# Reshaping a minibinder against a Bacillales cupin

The target is a cupin type-1 domain-containing protein from Bacillales: MLVPGLTAGHYEDCPVHKIAAADKNKFVLLCDGKTLPFVSVIEIFDKDGKTPPNTHADAHEYFYVIAGEGIAAVDGKSIPIKPGSFFVVDPGHVHEVHNTGEGRLYVLTTMVPDEKFSDLILAGPKASLDEEDLRVLRGV

The starting design is an 82-residue helical minibinder: DDDDDDDDDDEEQEEVVDMAAYAMRMKKYEFLNKNKEPSDEEKEAFIRYMERYVRDTIEEEGLSKKHARRARRIARRILKDL

Predicted structure:
């Protein structure tokens, strides 16, 4: 929904995609970098879900843990993450996020700038939120 | 060669190939962001890097012929538009 000077929505109405078909991770695209100077998503990791090691050439990537537990690794150094944890990965640094909890891990992730990450997400297979996701996201 | 599901824990190897596909899409994304106008030499180096990544994955994970073929096909598709 667009009003001049405002971009707003609800996560239930946002596109949901995976980067690869049987990925344990999916992305709820809250803010599309095609229309904004950044991308923001809810990244949802199934049990044992993880990112591959990855880096962004020019973007700072901000993470805020909504629910669940895991590990964040940056340049080989790991920290535990839990609800309320946040961290920022500077451009050029290799990082990973791993779900190590018993349930799903929910992370709000923002990249500034987008660096075409919105395009990567939207090019992947469509996915959806299920009842567990709605229960968790509604309760936070 | 066509493998039966029971020979190589087919579901587990499908997950290995699926994670490799994810990793390969991220690697291409990262390459293109670092190299907005890559030279032919830079493209060829990246292609060789990806081919090595697939080969190493096949060997380290002990992928069956079926899953190795699938991994190579995915890599070829990813590299096609480079």
């Amino acid at each position: 929904m667009l009003v001049p000077g405002l971009t707003a929505g609800h996560y239930e109405d946002c596109p949901v995609h995976k980067i690869a078909a049987a990925d344990k991770n999916k992305f709820v695209l809250l803010c599309d970098g095609k229309t904004l100077p950044f991308v923001s998503v809810i990244e949802i990791f199934d049990k044992d879900g993880k990112t591959p090691p990855n880096t962004h050439a020019d973007a700072h990537e901000y993470f805020y843990v909504i629910a669940g537990e895991g590990i964040a690794a940056v340049d080989g150094k790991s920290i535990p993450i839990k609800p309320g944890s946040f961290f920022v990965v500077d451009p050029g640094h290799v990082h990973e996020v791993h779900n190590t909890g018993e349930g799903r891990l929910y992370v709000l992730t923002t990249m500034v700038p987008d660096e075409k990450f919105s395009d990567l997400i939207l090019a992947g297979p469509k996915a959806s939120l299920d009842e567990e996701d709605l229960r968790v996201l509604r309760g936070v | 060669d066509d493998d039966d599901d029971d020979d190589d824990d087919d579901e587990e190897q499908e997950e290995v190939v699926d994670m490799a596909a994810y990793a390969m899409r991220m690697k291409k994304y990262e390459f293109l962001n670092k190299n907005k106008e890559p030279s032919d030499e830079e493209k060829e180096a990246f292609i060789r890097y990806m081919e090595r990544y697939v080969r190493d994955t096949i060997e380290e994970e002990g992928l069956s012929k079926k899953h190795a073929r699938r991994a190579r096909r995915i890599a070829r598709r990813i590299l096609k538009d480079l």

The binder's first helix lies across a site made mostly of target loops: Ile19 to Asp23, Lys50 to His56, and the stretch around Glu115. Beside them, a target helix presents the hydrophobic pair Phe117 and Leu120.

All structures and outcomes here are model predictions, not experimental results. Each round changes binder residues in the current lead, initially the starting design, and is judged against it.

## Tyr22→Lys + Tyr29→Phe + Glu30→Thr

Tyr22 rests on the target's Ile19, Asp23 and Pro52. Tyr29 lies against target His56, Phe117 and Leu120, hydrogen-bonding to His56 and the Glu115 backbone. Glu30 contacts target Asn54 and Thr55, bonding to the latter's backbone.

With these changes, the predicted association deteriorates. No reliable pose emerges, so the loss of a ring, a hydroxyl and a carboxylate could each be responsible.

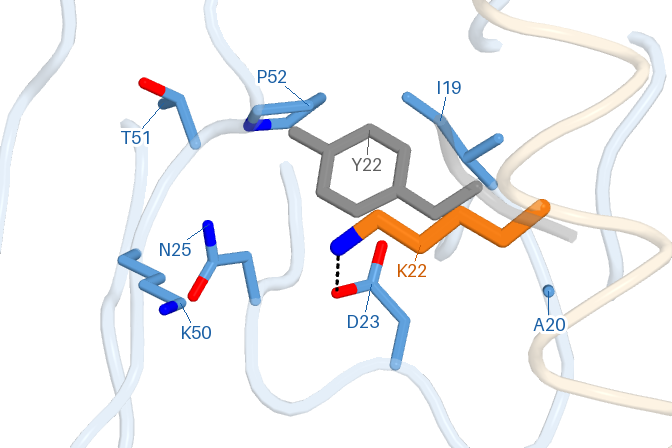
Tyr22→Lys near target Ile19, Asp23 and Pro52, with the old side chain gray, the new one orange and target residues blue. The close-ups each come from a single predicted structure, whose polar contacts are dashed; the text follows the consensus of the predictions, so the two can differ.

## Asp18→Glu + Glu30→Lys

Asp18 sits against the target's Ala22, while Glu30 holds the Thr55 backbone.

The thing to know about this pair is that it weakens the modelled interaction. The binder cannot be placed with confidence. Charge reversal at 30 is a plausible cause, since lysine cannot accept a hydrogen bond as glutamate can.

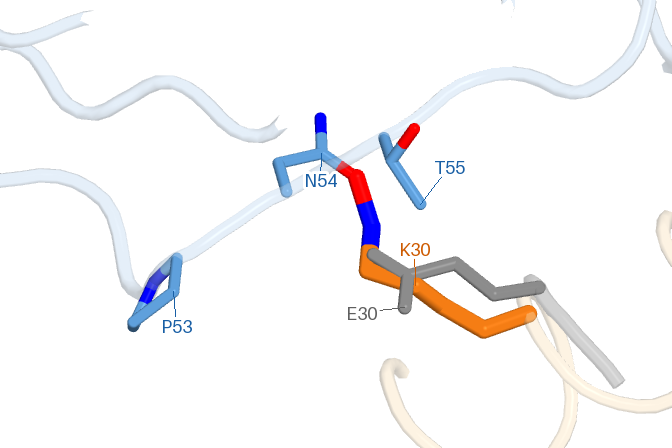
Glu30→Lys beside target Pro53, Asn54 and Thr55.

## Met19→Tyr + Ala21→Glu

Both positions are in the first helix, where Met19 only grazes the target's Lys50 and Ala21 the target's Ala20.

With these built in, the target is predicted to find a tighter partner, and this becomes the current lead. Tyr19 settles against target Lys50 and Pro52, and Glu21 against Ala20, although Tyr29 loses its bond to His56. Aromatic rings pack well on proline, and both replacements may fill previously loose space.

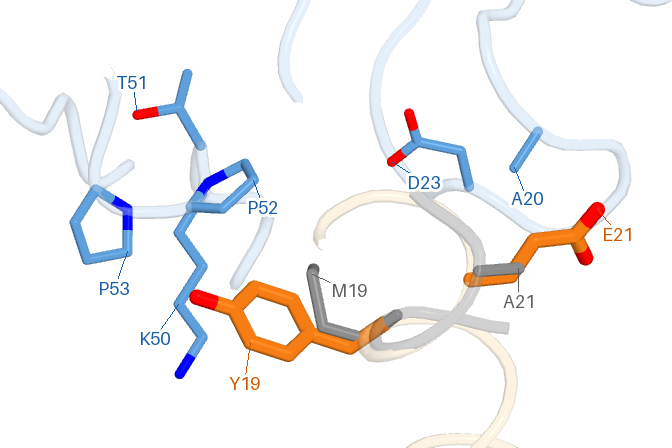
Met19→Tyr + Ala21→Glu with target Ala20, Lys50 and Pro52.

## Arg25→Gln + Asn33→Asp + Lys36→Arg

Arg25 leans on the target's Ile19, Asn33 bonds to the target's Glu115 backbone, and Lys36, in a loop, brushes target Asp58.

Together they probably impair binding severely, leaving no trustworthy pose. I suspect Asp33, which gives up a hydrogen-bond donor and brings negative charge beside a glutamate, but it is not tested alone.

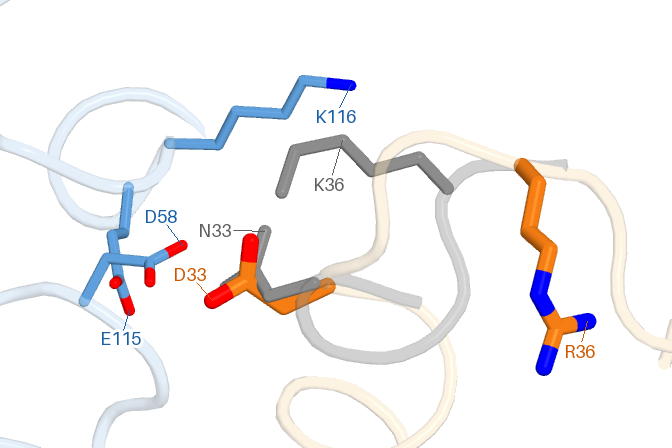
Asn33→Asp + Lys36→Arg near target Asp58, Glu115 and Lys116.

## Glu21→Asp + Glu30→Thr

Glu21 covers the target's Ala20, and Glu30 reaches its Asn54 and Thr55.

The computed call is weaker binding than the current lead. Both shorter residues make only glancing contact, and the bond to Thr55 disappears. The binder shifts: Arg25 finds the backbone of target Ala123, but Tyr19 leaves target Lys50 and Glu15 loses a salt bridge to target Lys24. Insufficient reach is the likely problem.

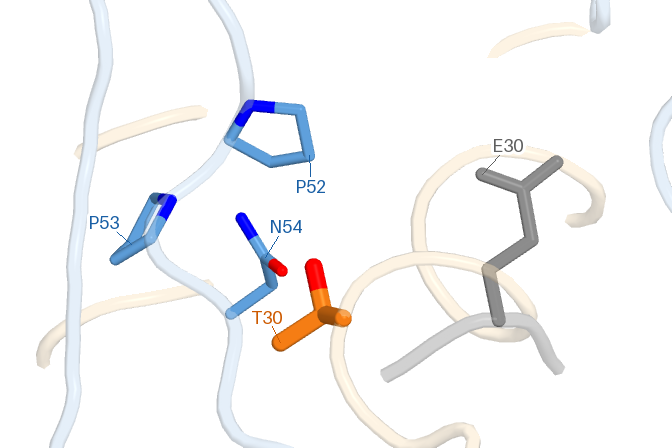
Glu30→Thr near target Pro52, Pro53 and Asn54, with the old binder superposed on the new pose.

## Tyr29→Ile + Glu30→Ile

Tyr29 covers the target's His56, Phe117 and Leu120, and both old residues hydrogen-bond to target backbone.

The short version: likely much worse binding, with no dependable pose. Isoleucine offers hydrophobic surface but no side-chain hydrogen bonds, which this partly polar site appears to need.

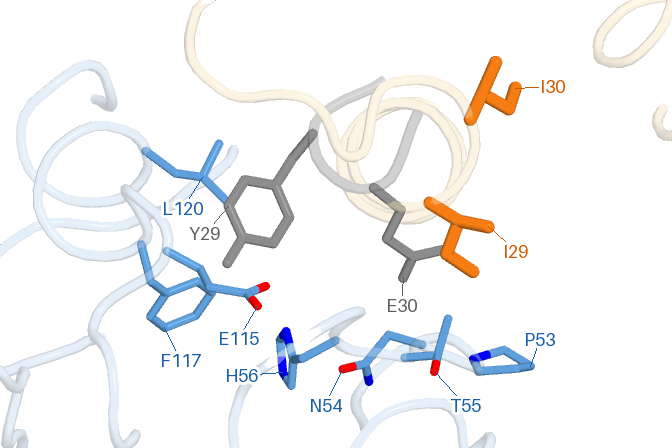
Tyr29→Ile + Glu30→Ile superposed on the earlier pose, near target Thr55, His56 and Phe117.

## Tyr29→Gln + Glu30→Met

These are the same two residues, bonded to the target's Glu115 and Thr55 backbones respectively.

Here the predicted association deteriorates sharply, and the placement is again uncertain. Glutamine is polar but lacks a ring, while methionine has length but no carboxylate. Each presumably does only half the original job.

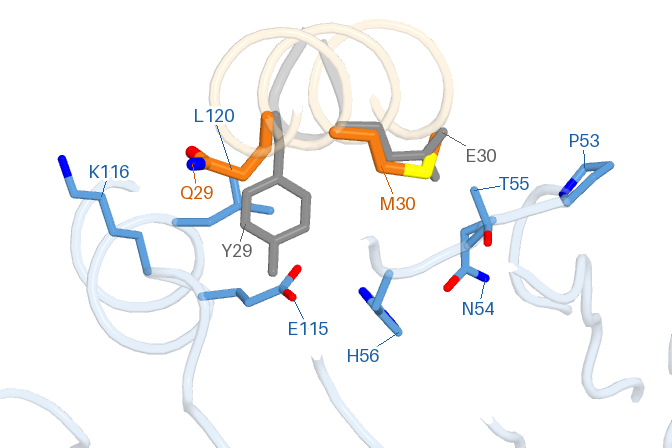
Tyr29→Gln + Glu30→Met near target Thr55, His56 and Glu115.

## Arg25→His + Lys36→Asn

Arg25 lies on the target's Ile19, and Lys36 just reaches its Asp58.

This pair leaves the modelled interaction about the same, and the current lead stays. His25 still meets Ile19, while Asn36 has no lasting target contact. Packing therefore seems to matter more than charge at 25, and the Asp58 contact looks dispensable.

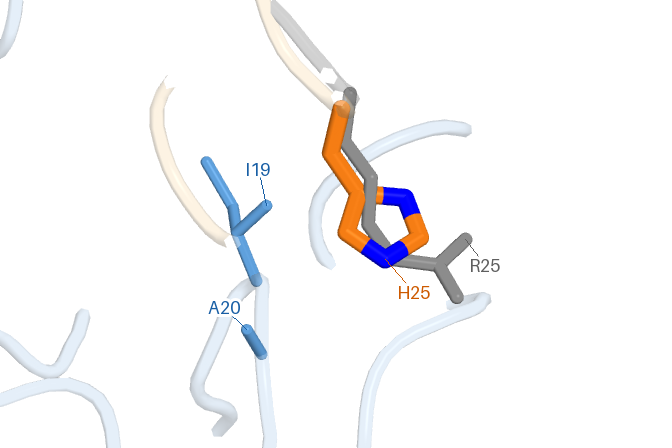
Arg25→His beside target Ile19 and Ala20.

## Tyr29→Phe + Lys34→Leu

Tyr29 combines ring packing with its bond to the target's Glu115 backbone. Lys34, in the same helix, has no regular partner on the target.

The target is expected to find this a far looser partner, and no convincing pose forms. Phenylalanine keeps the ring, which points to the missing hydroxyl, though Leu34 could also contribute.

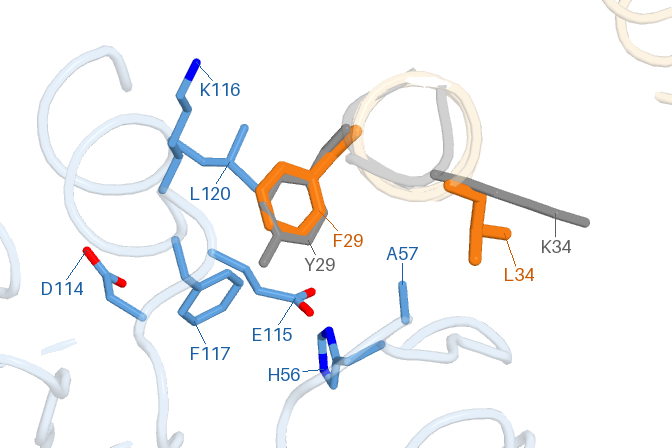
Tyr29→Phe + Lys34→Leu near target His56, Glu115 and Phe117.

## Tyr19→Glu + Tyr29→Gln + Lys34→Leu

Tyr19 lies over the target's Lys50 and Pro52, and Tyr29 over its His56, Phe117 and Leu120. Lys34 stays clear.

This trio probably impairs binding badly, and the binder's position is unresolved. Removing aromatic packing from two separate patches would be enough to explain it.

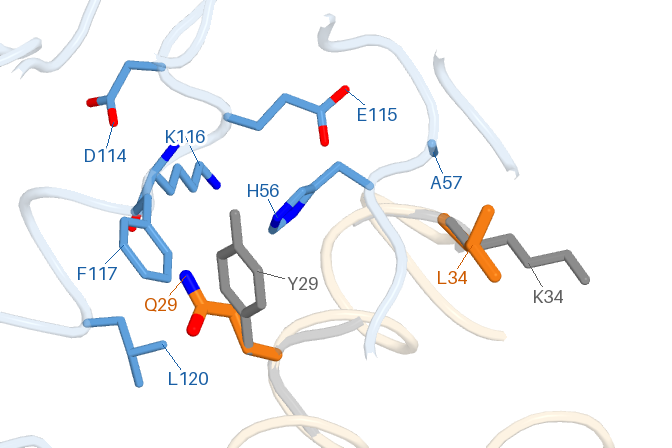
Tyr29→Gln + Lys34→Leu superposed on the earlier pose, near target His56, Glu115 and Phe117.

## Asp18→Gly + Glu37→Asn + Arg77→Glu

Asp18 presses on the target's Ala22. Neither Glu37, in a loop, nor Arg77, in the third helix, keeps contact with the target.

The computed call is a large improvement, and all three enter the current lead. Gly18 skims target Ala20, Ala22 and Asp23, and the binder's Glu21 gains a hydrogen bond to the target's Ala21 backbone. Removing an acidic side chain near Asp23 may let the helix seat better. Asn37 and Glu77 remain off the interface, but their share cannot be separated out.

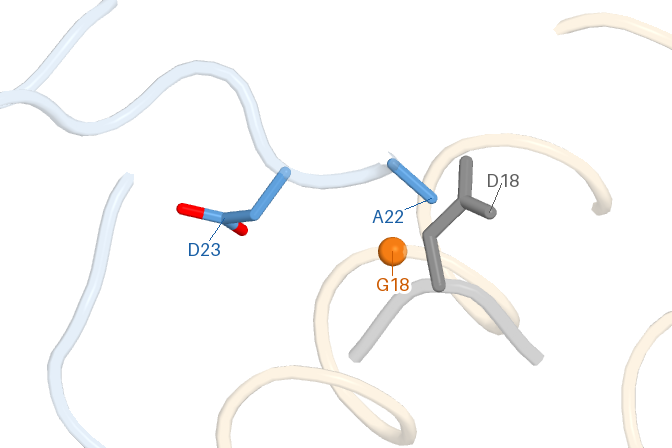
Asp18→Gly beside target Ala22 and Asp23.

## Tyr22→Phe + Glu30→Trp

Tyr22 now contacts the target's Ile19, Asp23, Thr51 and Pro52. Glu30 retains target Asn54 and the Thr55 backbone.

In short, binding is likely much worse. Phe22 loses Thr51, and Trp30 spreads over Asn54, His56 and Phe117 without the bond to Thr55. Extra bulk apparently cannot replace the polar groups removed.

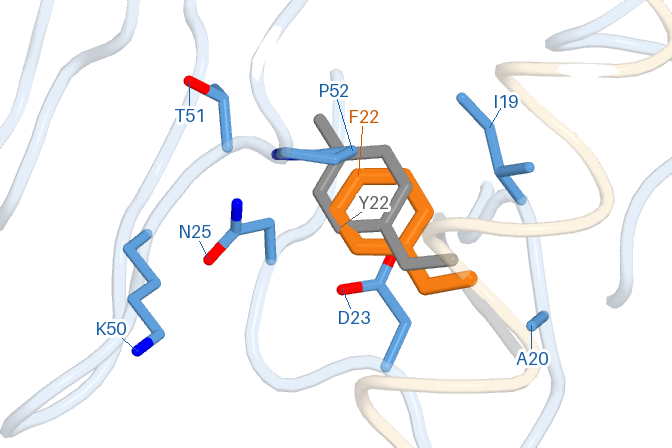
Tyr22→Phe among target Ile19, Asp23, Thr51 and Pro52.

## Glu21→Met + Tyr22→Asp

Glu21 bonds to the backbone of target Ala21 and Ala22, while Tyr22 sits between target Ile19 and Pro52.

With this pair, the modelled association falls off steeply and yields no reliable pose. Methionine cannot reproduce those bonds, and aspartate probably leaves a gap while placing like charge near target Asp23.

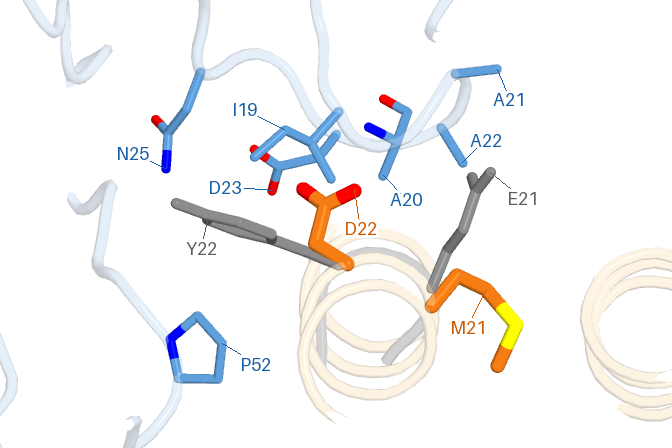
Glu21→Met + Tyr22→Asp superposed on the earlier pose, near target Ile19 to Asp23 and Pro52.

## Gly18→Asp + Glu30→Asp

Gly18 lightly touches the target's loop around Ala22, and Glu30 bonds to its Thr55 backbone.

These changes greatly weaken the predicted interaction. Asp18 returns to target Ala22, and Glu21 loses its bond to target Ala21, consistent with glycine making room. Asp30 keeps the charge but scarcely reaches Asn54 and Thr55, suggesting that length matters too.

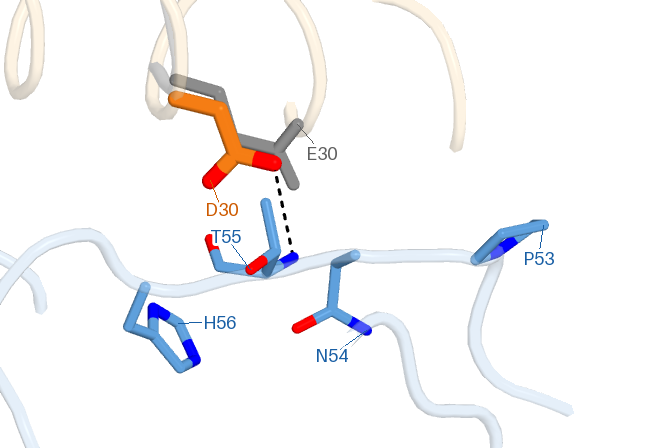
Glu30→Asp beside target Asn54, Thr55 and His56.

## Glu21→Lys + Ala23→Asp

Glu21 grips the backbone of target Ala21 and Ala22, and the binder's Ala23 sits against target Pro52.

The target is predicted to find this a looser partner. Lys21 still lies on Ala20 but forms neither bond, and a new one from Arg25 to the target's Ile19 backbone does not compensate. The binder's Asp23 keeps Pro52, though a carboxylate probably suits that nonpolar ring poorly.

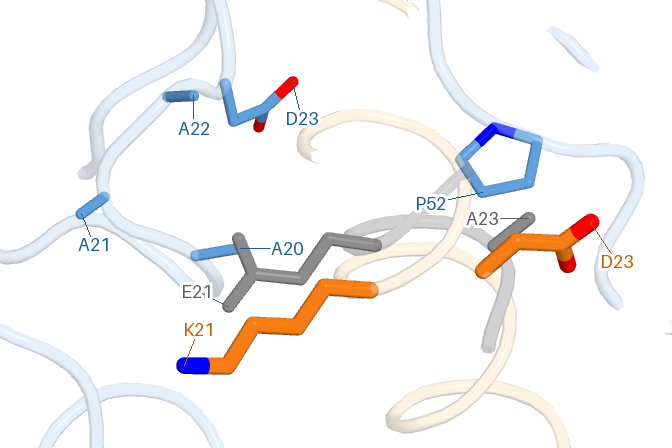
Glu21→Lys + Ala23→Asp near target Ala20, Ala21, Ala22 and Pro52.

## Met26→Phe + Tyr29→Trp

Met26 spans the target's Pro52, Asn54 and Phe117, next to Tyr29 on target His56, Phe117 and Leu120.

The pair probably impairs binding. Phe26 adds target Ile19 and Leu120, and Trp29 adds Met111 while keeping the Glu115 bond. However, Tyr19 loses target Pro52 and Glu21 its bond to target Ala21. The larger rings may lever the helix away from those contacts.

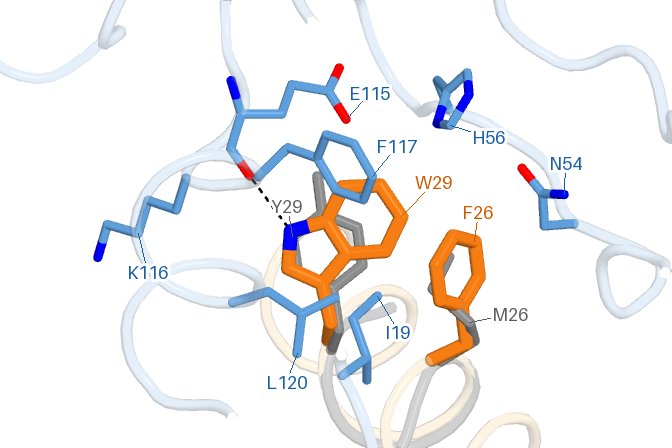
Met26→Phe + Tyr29→Trp near target Ile19, His56, Phe117 and Leu120.

## Phe46→Leu + Arg48→Lys

Both lie in the second helix, without persistent target contacts.

The computed call is improved binding, and both join the current lead. Neither replacement engages the target, so the contacts do not explain the gain. An effect on the binder's own fold is possible.

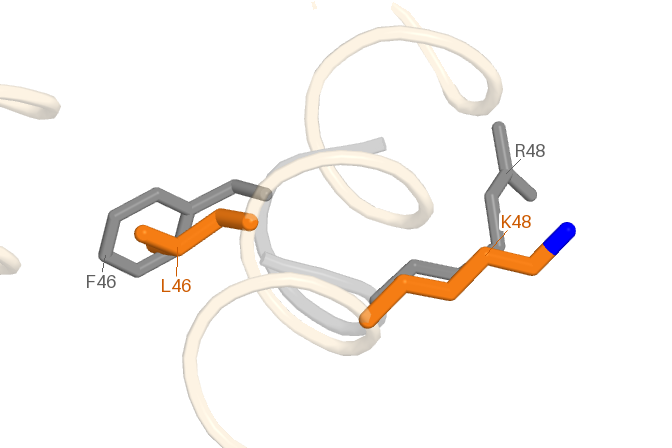
Phe46→Leu + Arg48→Lys, with no target residue near enough to draw.

## Tyr19→Glu + Glu30→Met

Tyr19 covers the target's Lys50 and Pro52, while Glu30 holds its Asn54 and Thr55 backbone.

The short version: likely worse binding. Glu19 forms a salt bridge with Lys50 but gives up Pro52, and Met30 packs without a hydrogen bond. Glu15 gains a salt bridge to target Lys24, while Glu21 loses both backbone bonds. Exposed charge pairs seem a poor trade for these losses.

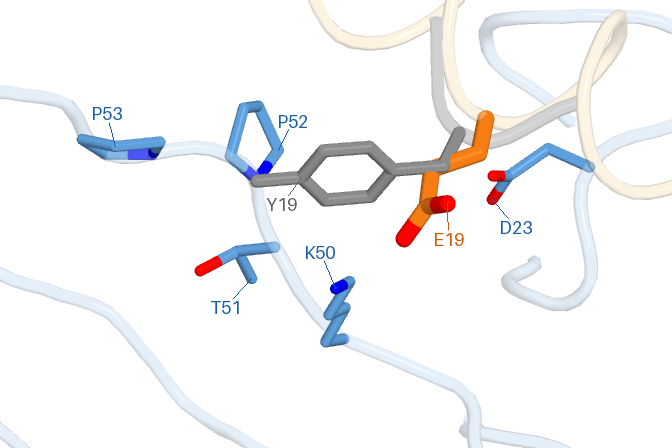
Tyr19→Glu beside target Lys50, Thr51 and Pro52.

## What this target wants from a binder

The best design comes from the Phe46→Leu + Arg48→Lys round and also carries Asp18→Gly, Met19→Tyr, Ala21→Glu, Glu37→Asn and Arg77→Glu. It is predicted to bind far better than the start, with a confidently modelled interface.

Its sequence is: DDDDDDDDDDEEQEEVVGYAEYAMRMKKYEFLNKNKNPSDEEKEALIKYMERYVRDTIEEEGLSKKHARRARRIAREILKDL

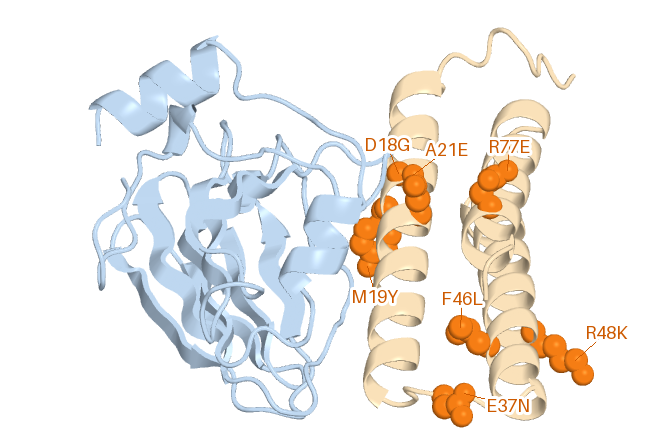
The final complex, with the target pale blue, the binder pale orange and side chains that differ from the start as orange spheres.

The predictions favor a first helix that combines close packing with hydrogen bonds to the target's loop backbones. Binder Tyr19, Tyr22, Ala23 and Met26 gather around target Pro52. Tyr29 supplies both a ring for target Phe117 and Leu120 and a donor for the Glu115 backbone, which the neutral Asn33 also binds. Full-length glutamates suit 21 and 30, reaching the backbone of target Ala21 and Ala22 and of Thr55, respectively. Glycine appears to suit 18, while 25 accepts arginine or histidine against target Ile19.

The predictions disfavor shortening those glutamates or removing their charge, replacing the interface tyrosines, enlarging 26 and 29 together, and placing acids near target Asp23 or Glu115. Binder Glu15 still sits near the like-charged target Asp48, a possible liability left untested. Because every round combines changes, these preferences are inferences, and the most consistent is that every variant replacing Tyr29 or Glu30 is predicted to fare worse.